The binding site on this bacterial leucyl/phenylalanyl-tRNA--protein transferase mixes greasy side chains with acidic and basic ones. A binder has to cover the nonpolar surface without burying a charge that lacks a partner. Here a 68-residue minibinder, with an N-terminal loop and two helices, faces that problem.

Target sequence: MADSRNGELGWYLPKYRGIIEPERFHIPRRLAKTIRQRRFRVTVNIAFADVIRACAEPAPGREDTWISDEIIALYQELHDTGFAHSIECWQGGKLVGGLYGIAIRGLFAGESMFSRTRDASKVALVELVQRLRAGGFTLLDTQFYTPHLGQFGAIEIPDEAYQVRLQRALMTDARFPVGSLFDGG

Starting binder: QRRDFYRFFASDRRRSLRRAVQQARRLYEIARQLAARTGDDGYRVLARIFKREFKANARFEARFRRRQ

Predicted structure:
Amino acid sequence: MADSRNGELGWYLPKYRGIIEPERFHIPRRLAKTIRQRRFRVTVNIAFADVIRACAEPAPGREDTWISDEIIALYQELHDTGFAHSIECWQGGKLVGGLYGIAIRGLFAGESMFSRTRDASKVALVELVQRLRAGGFTLLDTQFYTPHLGQFGAIEIPDEAYQVRLQRALMTDARFPVGSLFDGG
Amino acid sequence: QRRDFYRFFASDRRRSLRRAVQQARRLYEIARQLAARTGDDGYRVLARIFKREFKANARFEARFRRRQ
């Protein structure tokens, strides 16, 4: 009883999927306070290569990276063609956290995130969901559920329910809002 | 300076390679269906990129498995 579900998930395609519905996103009060205190400067799409490389760097507990230069180049192409996006968190001019993922219609498929300073990736997640909501996205795929993500409104759903939401998102014409303002103008 | 790496979701490291293959395959299938449905060349490009990704991840996953 106790271990059969973990064994099932480890052997077959995942039966359960973590998602956040942007309209149900919740910002915990402590994190909202951190954001109001302007502990971090947040940008979008200005340092995609730095974000993906930071996510791929070896670190204590993950000495082998799962991503190669070939994969990074593929994601750079996705970024250059408007499908992949990054969110950057800066502190003192240093990149201290961020995330990247892929926007396809009303779906945002989260790929990876990193945090070098407490809360940096959480602040990036808040920015992501606010932009997804503004852009008309209906589904943020987080791959897995964790209790950590649950505090933001993440849920774990069966694959069958996920497929319904996925098809609905793929019929939605959403646009990822980029942080570009008047650079020339 | 501690760095935390996540596949967007805190993951089982040994199973992360298999999930990377499955994720790339899923995204490939999505892009291919959208390309067929819409005729949009952007989705054809997307599909080709994901196909290359899942093949690369599958080679990497296979080498990791052989170490056992």

Every structure and outcome here is computed, and none has been confirmed by experiment. Each design is built from and compared with the baseline, the best binder so far.

## Design 1: positions 17 and 23

The substitutions are L to F at position 17 and Q to M at position 23, both in the first helix. The leucine rests on target W66, and the glutamine grazes target R17, E111 and Q143. The variant shows poorer predicted binding. No reliable pose emerges, though methionine plausibly suits those polar neighbours less well.

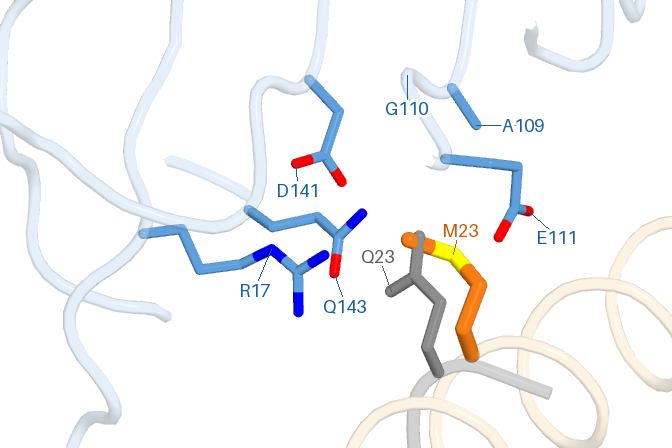
Q to M at position 23 near R17, E111 and Q143, with the old side chain gray, the new one orange and target residues blue. Dashes in these pictures mark polar contacts in a single prediction; a bond that most other predictions lack is treated as absent in the text.

## Design 2: positions 7, 8 and 50

This design changes R to G at position 7, F to R at position 8 and F to Y at position 50. The two loop residues lack steady contacts, while F50, in the second helix, lies against target L78 and I102. The modelled grip is about as tight as before. The binder shifts, its R8 meets target T146, and its Y50 keeps only L78, so gains and losses may cancel.

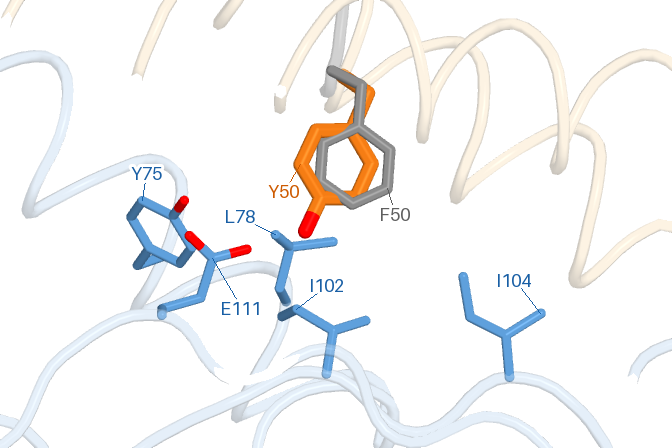
F to Y at position 50, with target Y75, L78 and I102.

## Design 3: positions 13, 30 and 53

Here R becomes I at position 13, I becomes S at position 30, and E becomes W at position 53. Binder R13 has no steady partner, I30 covers target I104, L166 and L170, and E53 hydrogen-bonds to target Y75. Binding is predicted to weaken. The new isoleucine meets target D64 and the tryptophan meets L74, Y75 and I102, but the serine retains only L170. Lost nonpolar coverage and the missing hydrogen bond may both contribute.

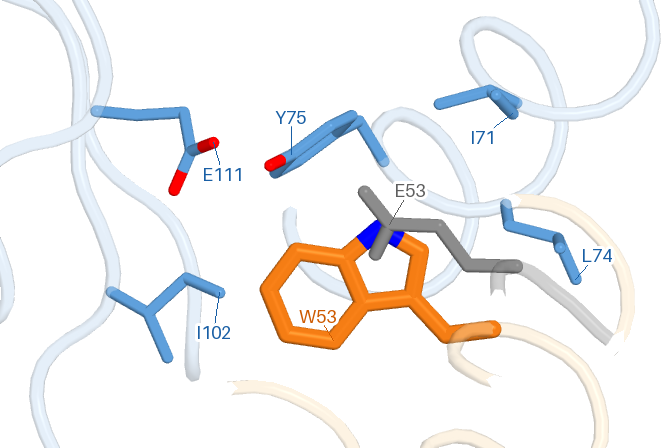
E to W at position 53, with target L74, Y75 and I102.

## Design 4: positions 1 and 27

The substitutions are Q to Y at position 1, which has no steady contact, and L to F at position 27, which skims target I102, I104, A109 and E111. Predicted binding is essentially unchanged. The ring settles on I102, I104 and A109, but binder I30 loses target I104 and L166, suggesting one nonpolar contact is traded for another.

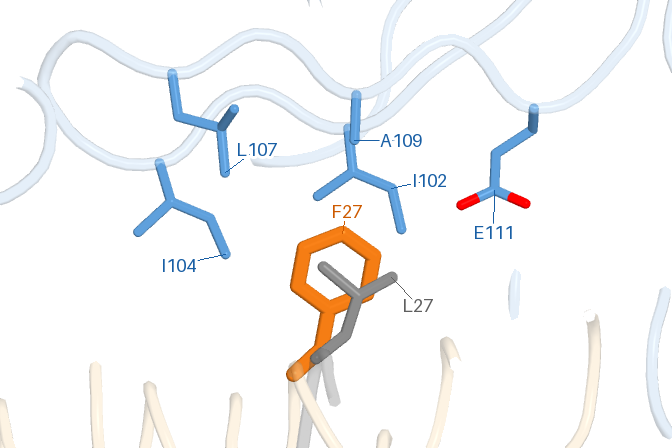
L to F at position 27, with target I102, I104 and A109.

## Design 5: positions 49 and 53

This design changes I to L at position 49, which lies on target L74, E77 and L78, and E to P at position 53, the partner of target Y75. The predicted grip is looser. The leucine still packs, but the proline only brushes target I71, and binder R59 loses its salt bridge to target E70. Proline lacks a backbone NH and may distort the helix.

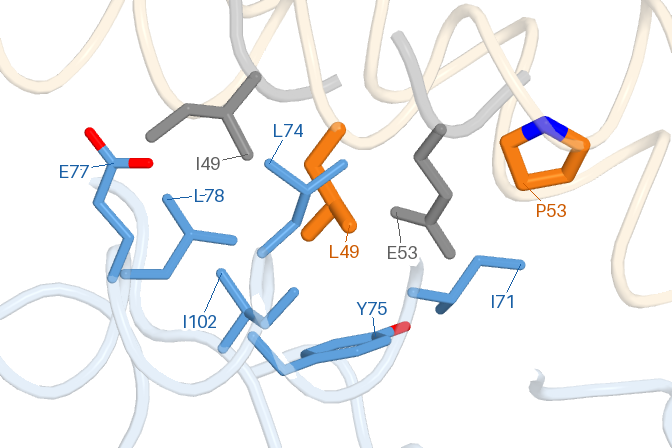
I to L at position 49 and E to P at position 53, with target I71, L74, Y75 and L78.

## Design 6: positions 13 and 18

Here R becomes K at position 13, which lacks a steady partner, and R becomes Q at position 18, which grazes target G10 and W11. Computed binding stays about level with the baseline. The lysine reaches target D64 and the glutamine holds nothing steadily. Neither arginine seems essential in this pose.

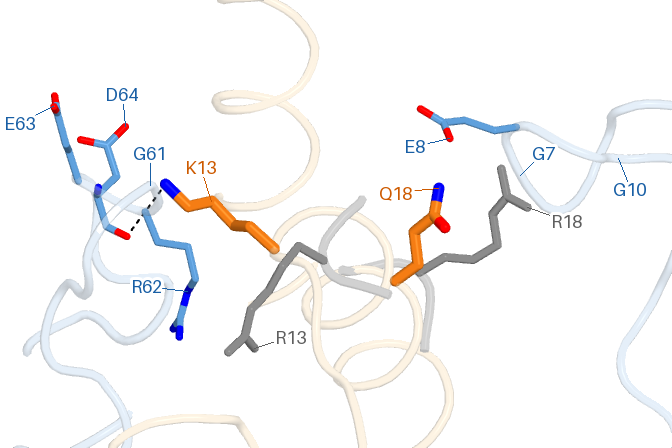
R to K at position 13 and R to Q at position 18, with target G10 and D64.

## Design 7: positions 34 and 60

The substitutions are L to H at position 34, which leans on target R105, and F to M at position 60, which leans on target W66. The variant shows poorer predicted binding. Its placement is uncertain, so the contacts cannot say which substitution matters.

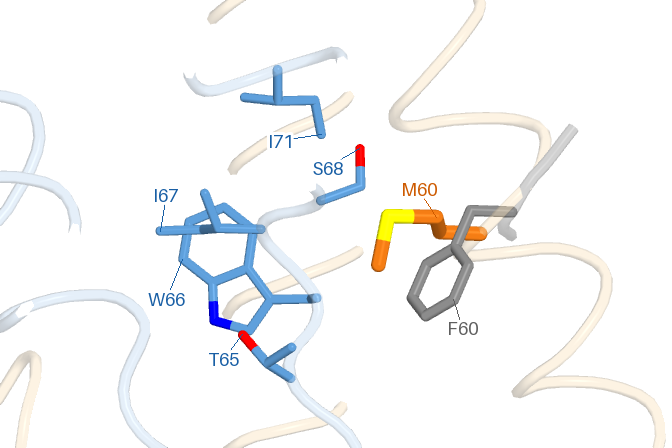
F to M at position 60, with target T65, W66 and S68.

## Design 8: positions 4, 8 and 9

This design changes D to H at position 4, F to Y at position 8 and F to W at position 9, all loop residues without steady contacts. The modelled grip is neither tighter nor looser. The new rings find no lasting partners either, which probably explains the indifference.

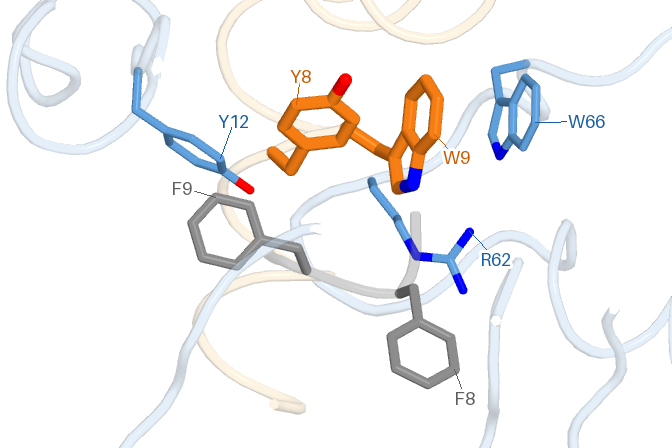
F to Y at position 8 and F to W at position 9 near target Y12, R62 and W66, with the old binder laid onto the new pose.

## Design 9: positions 43 and 46

Here Y becomes L at position 43 and L becomes H at position 46. Both original residues press on target F83, with the tyrosine also touching R105 and the leucine I104. Predicted binding falls sharply. No dependable pose remains. Removing a broad ring and placing polar histidine against a greasy patch could each be costly.

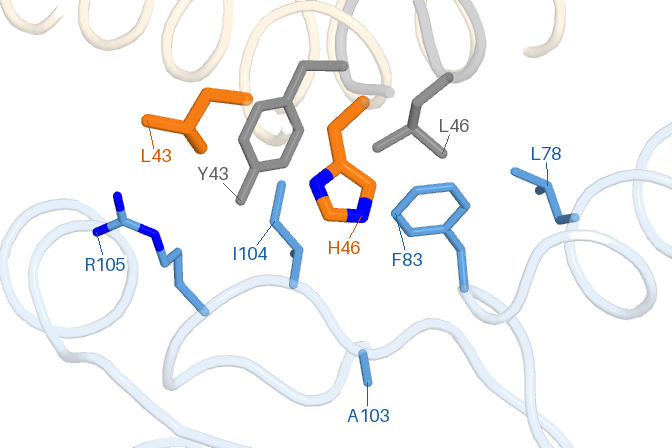
Y to L at position 43 and L to H at position 46, with target F83, I104 and R105.

## Design 10: positions 8 and 56

The substitutions are F to R at position 8, which has no steady contact, and A to K at position 56, which sits against target I71. The variant shows weaker computed binding. The arginine stays free, while the lysine lies on target E70 and binder R59 loses its salt bridge there. Since arginine at position 8 is tolerated in design 2, the long lysine is the likelier cause.

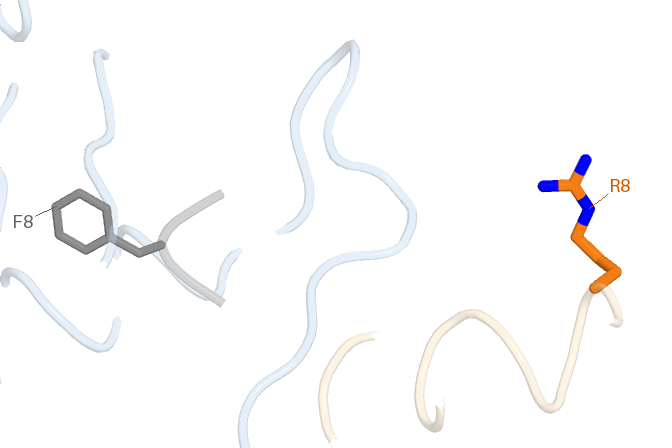
F to R at position 8, with the old binder laid onto the new pose and no target residue close enough to draw.

## Design 11: positions 27 and 60

This design changes L to P at position 27, lightly touching the target around I102 and I104, and F to Y at position 60, against target W66. The predicted grip is far looser. The binder has no convincing placement. Proline may disrupt the first helix, although the tyrosine cannot be excluded.

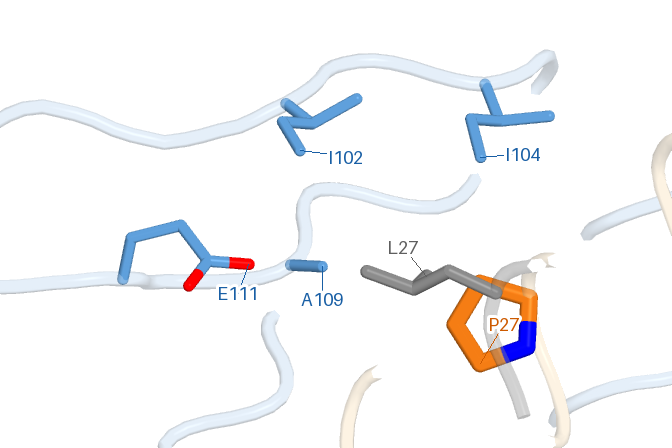
L to P at position 27 near target I102, I104 and A109, with the variant laid onto the earlier pose.

## Design 12: positions 10 and 49

Here A becomes F at position 10, a loop site without steady contacts, and I becomes F at position 49, against target L74, E77 and L78. Binding is predicted to weaken. Binder F10 reaches target F144 and binder F49 keeps all three neighbours, so the contacts do not explain the decline.

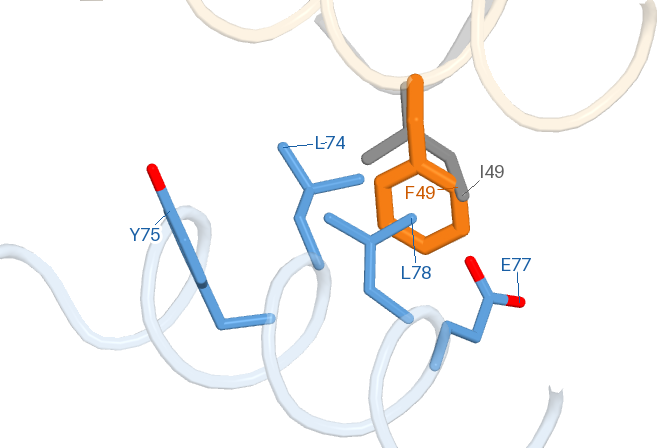
I to F at position 49, with target L74, E77 and L78.

## Design 13: positions 46 and 52

The substitutions are L to Y at position 46, on target F83 and I104, and R to E at position 52, on target L74. The variant shows much poorer predicted binding, with no trustworthy pose. Tyrosine may be too bulky here, and glutamate may be repelled by the acidic target helix that carries E70 and E77.

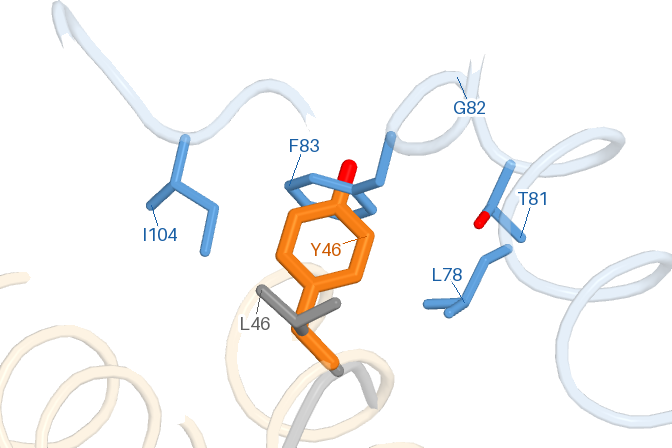
L to Y at position 46 near target L78, F83 and I104, with the variant laid onto the earlier pose.

## Design 14: positions 46 and 60

This design pairs L to Y at position 46, on target F83 and I104, with F to Y at position 60, on target W66. The modelled grip is far looser, and the pose is again unresolved. Each tyrosine has now appeared in two steep predicted losses, but neither is tested alone.

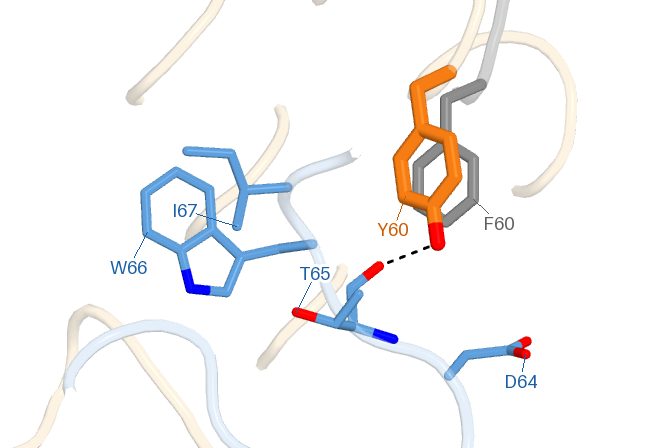
F to Y at position 60, with target D64, T65 and W66.

## Design 15: positions 4 and 22

Here D becomes G at position 4, which has no steady partner, and Q becomes D at position 22, which grazes target L13. Predicted binding improves, and both substitutions enter the baseline. Binder G4 forms a backbone-to-backbone hydrogen bond with target S115, binder D22 makes a salt bridge with target R17, and binder F8 gains target M113. A more flexible loop and a matched charge may both help.

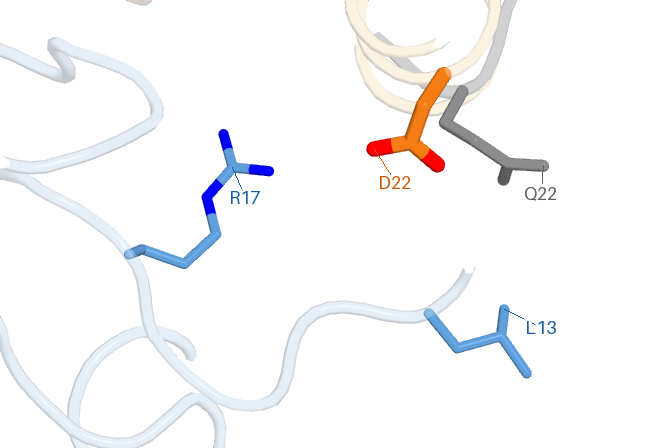
Q to D at position 22, with target L13 and R17.

## Design 16: positions 19 and 42

The substitutions are R to H at position 19, which rests on target F144, and G to R at position 42, which only just reaches target F83. The variant shows better predicted binding and becomes the baseline. The histidine keeps F144 and hydrogen-bonds to target Q143, while the arginine lies on F83 and bonds to the backbone of target T81. Each combines packing with a polar link, so either could account for the gain.

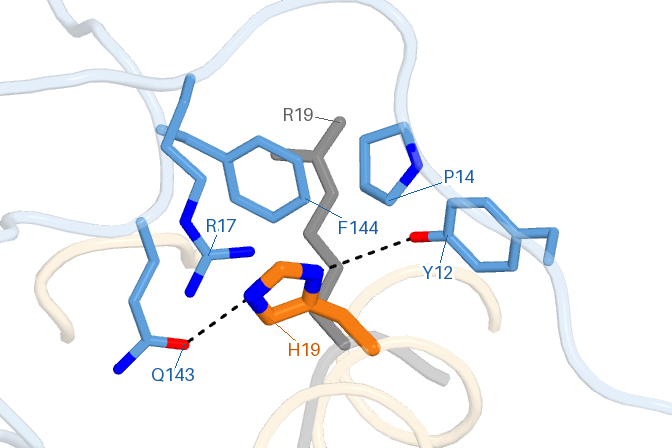
R to H at position 19, with target Q143 and F144.

## Design 17: positions 8, 58 and 60

This design changes F to R at position 8, A to S at position 58 and F to M at position 60. Binder F8 now lies on target G110, E111, M113 and T142, A58 has no steady contact, and F60 touches target T65 and W66. The predicted grip is tighter, and all three are kept.

The arginine and serine have no steady partners, the methionine skims target W66 and S68, and the hydrogen bonds to target S115 and T81 disappear. These changes do not explain the gain. However, binder F5 occupies the patch that F8 leaves, and may fit it better.

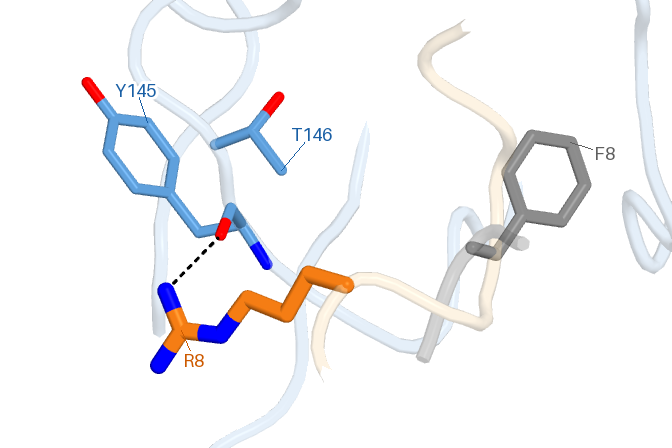
F to R at position 8 near target Y145 and T146, with the old binder laid onto the new pose.

## Design 18: positions 22, 23 and 46

Here D becomes S at position 22, Q becomes R at position 23, and L becomes M at position 46. Binder D22 now only grazes target W11, Q23 hydrogen-bonds to target R17, and L46 covers target F83 and I104. Computed binding is about unchanged, so the baseline stays. The serine meets target Y12, the methionine preserves the leucine's contacts, and the arginine forms salt bridges with target E111 and D141. Binder R26 loses its bridge to target D159, perhaps offsetting those gains.

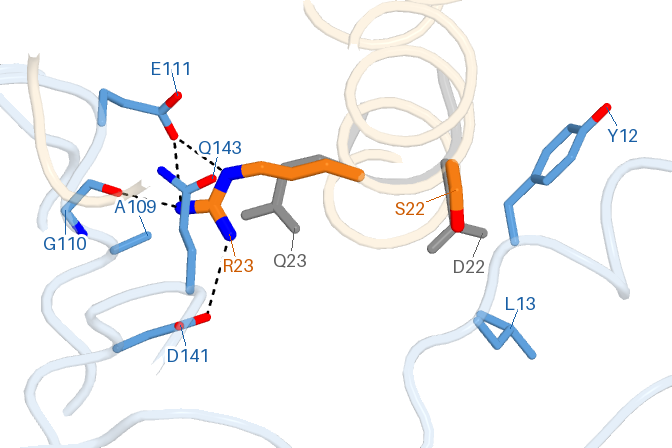
D to S at position 22 and Q to R at position 23, with target Y12, E111 and D141.

## What the target favors

The best binder is design 17, which includes the substitutions from designs 15 and 16. Its interface is confidently modelled, and its predicted binding is far better than the starting binder's.

Final binder: QRRGFYRRFASDRRRSLRHAVDQARRLYEIARQLAARTGDDRYRVLARIFKREFKANSRMEARFRRRQ

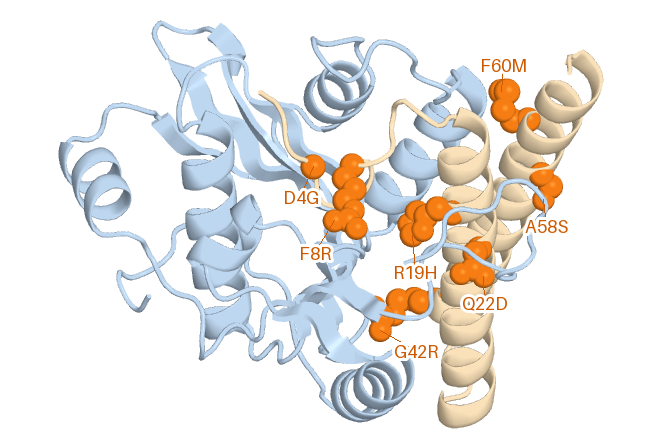
The final complex, with the target pale blue, the binder pale orange and side chains that differ from the start as orange spheres.

The predictions favor a nonpolar core, with binder I30, L34, Y43, L46, I49 and F50 covering target L74, L78, F83, I102, I104, L166 and L170. Position 46 appears to want a medium-sized greasy side chain, leucine or methionine. Binder L17 and A20 cover target W66. In the loop, binder F5 and Y6 lay rings against the target around M113 and F144, although neither is tested by substitution.

Around that core, the models favor matched polar partners. Binder H19, Q23 and E53 hydrogen-bond to target Q143, R17 and Y75, respectively. Binder arginines 13, 26, 52 and 59 pair with target D64, D159, E77 and E70, and binder R42 lies against target F83.

The predictions argue against proline within the helices, histidine or tyrosine at position 46, serine at 30, an acid at 52, lysine at 56 and tyrosine at 60. Each appears only alongside other substitutions, so these remain cautions rather than isolated effects.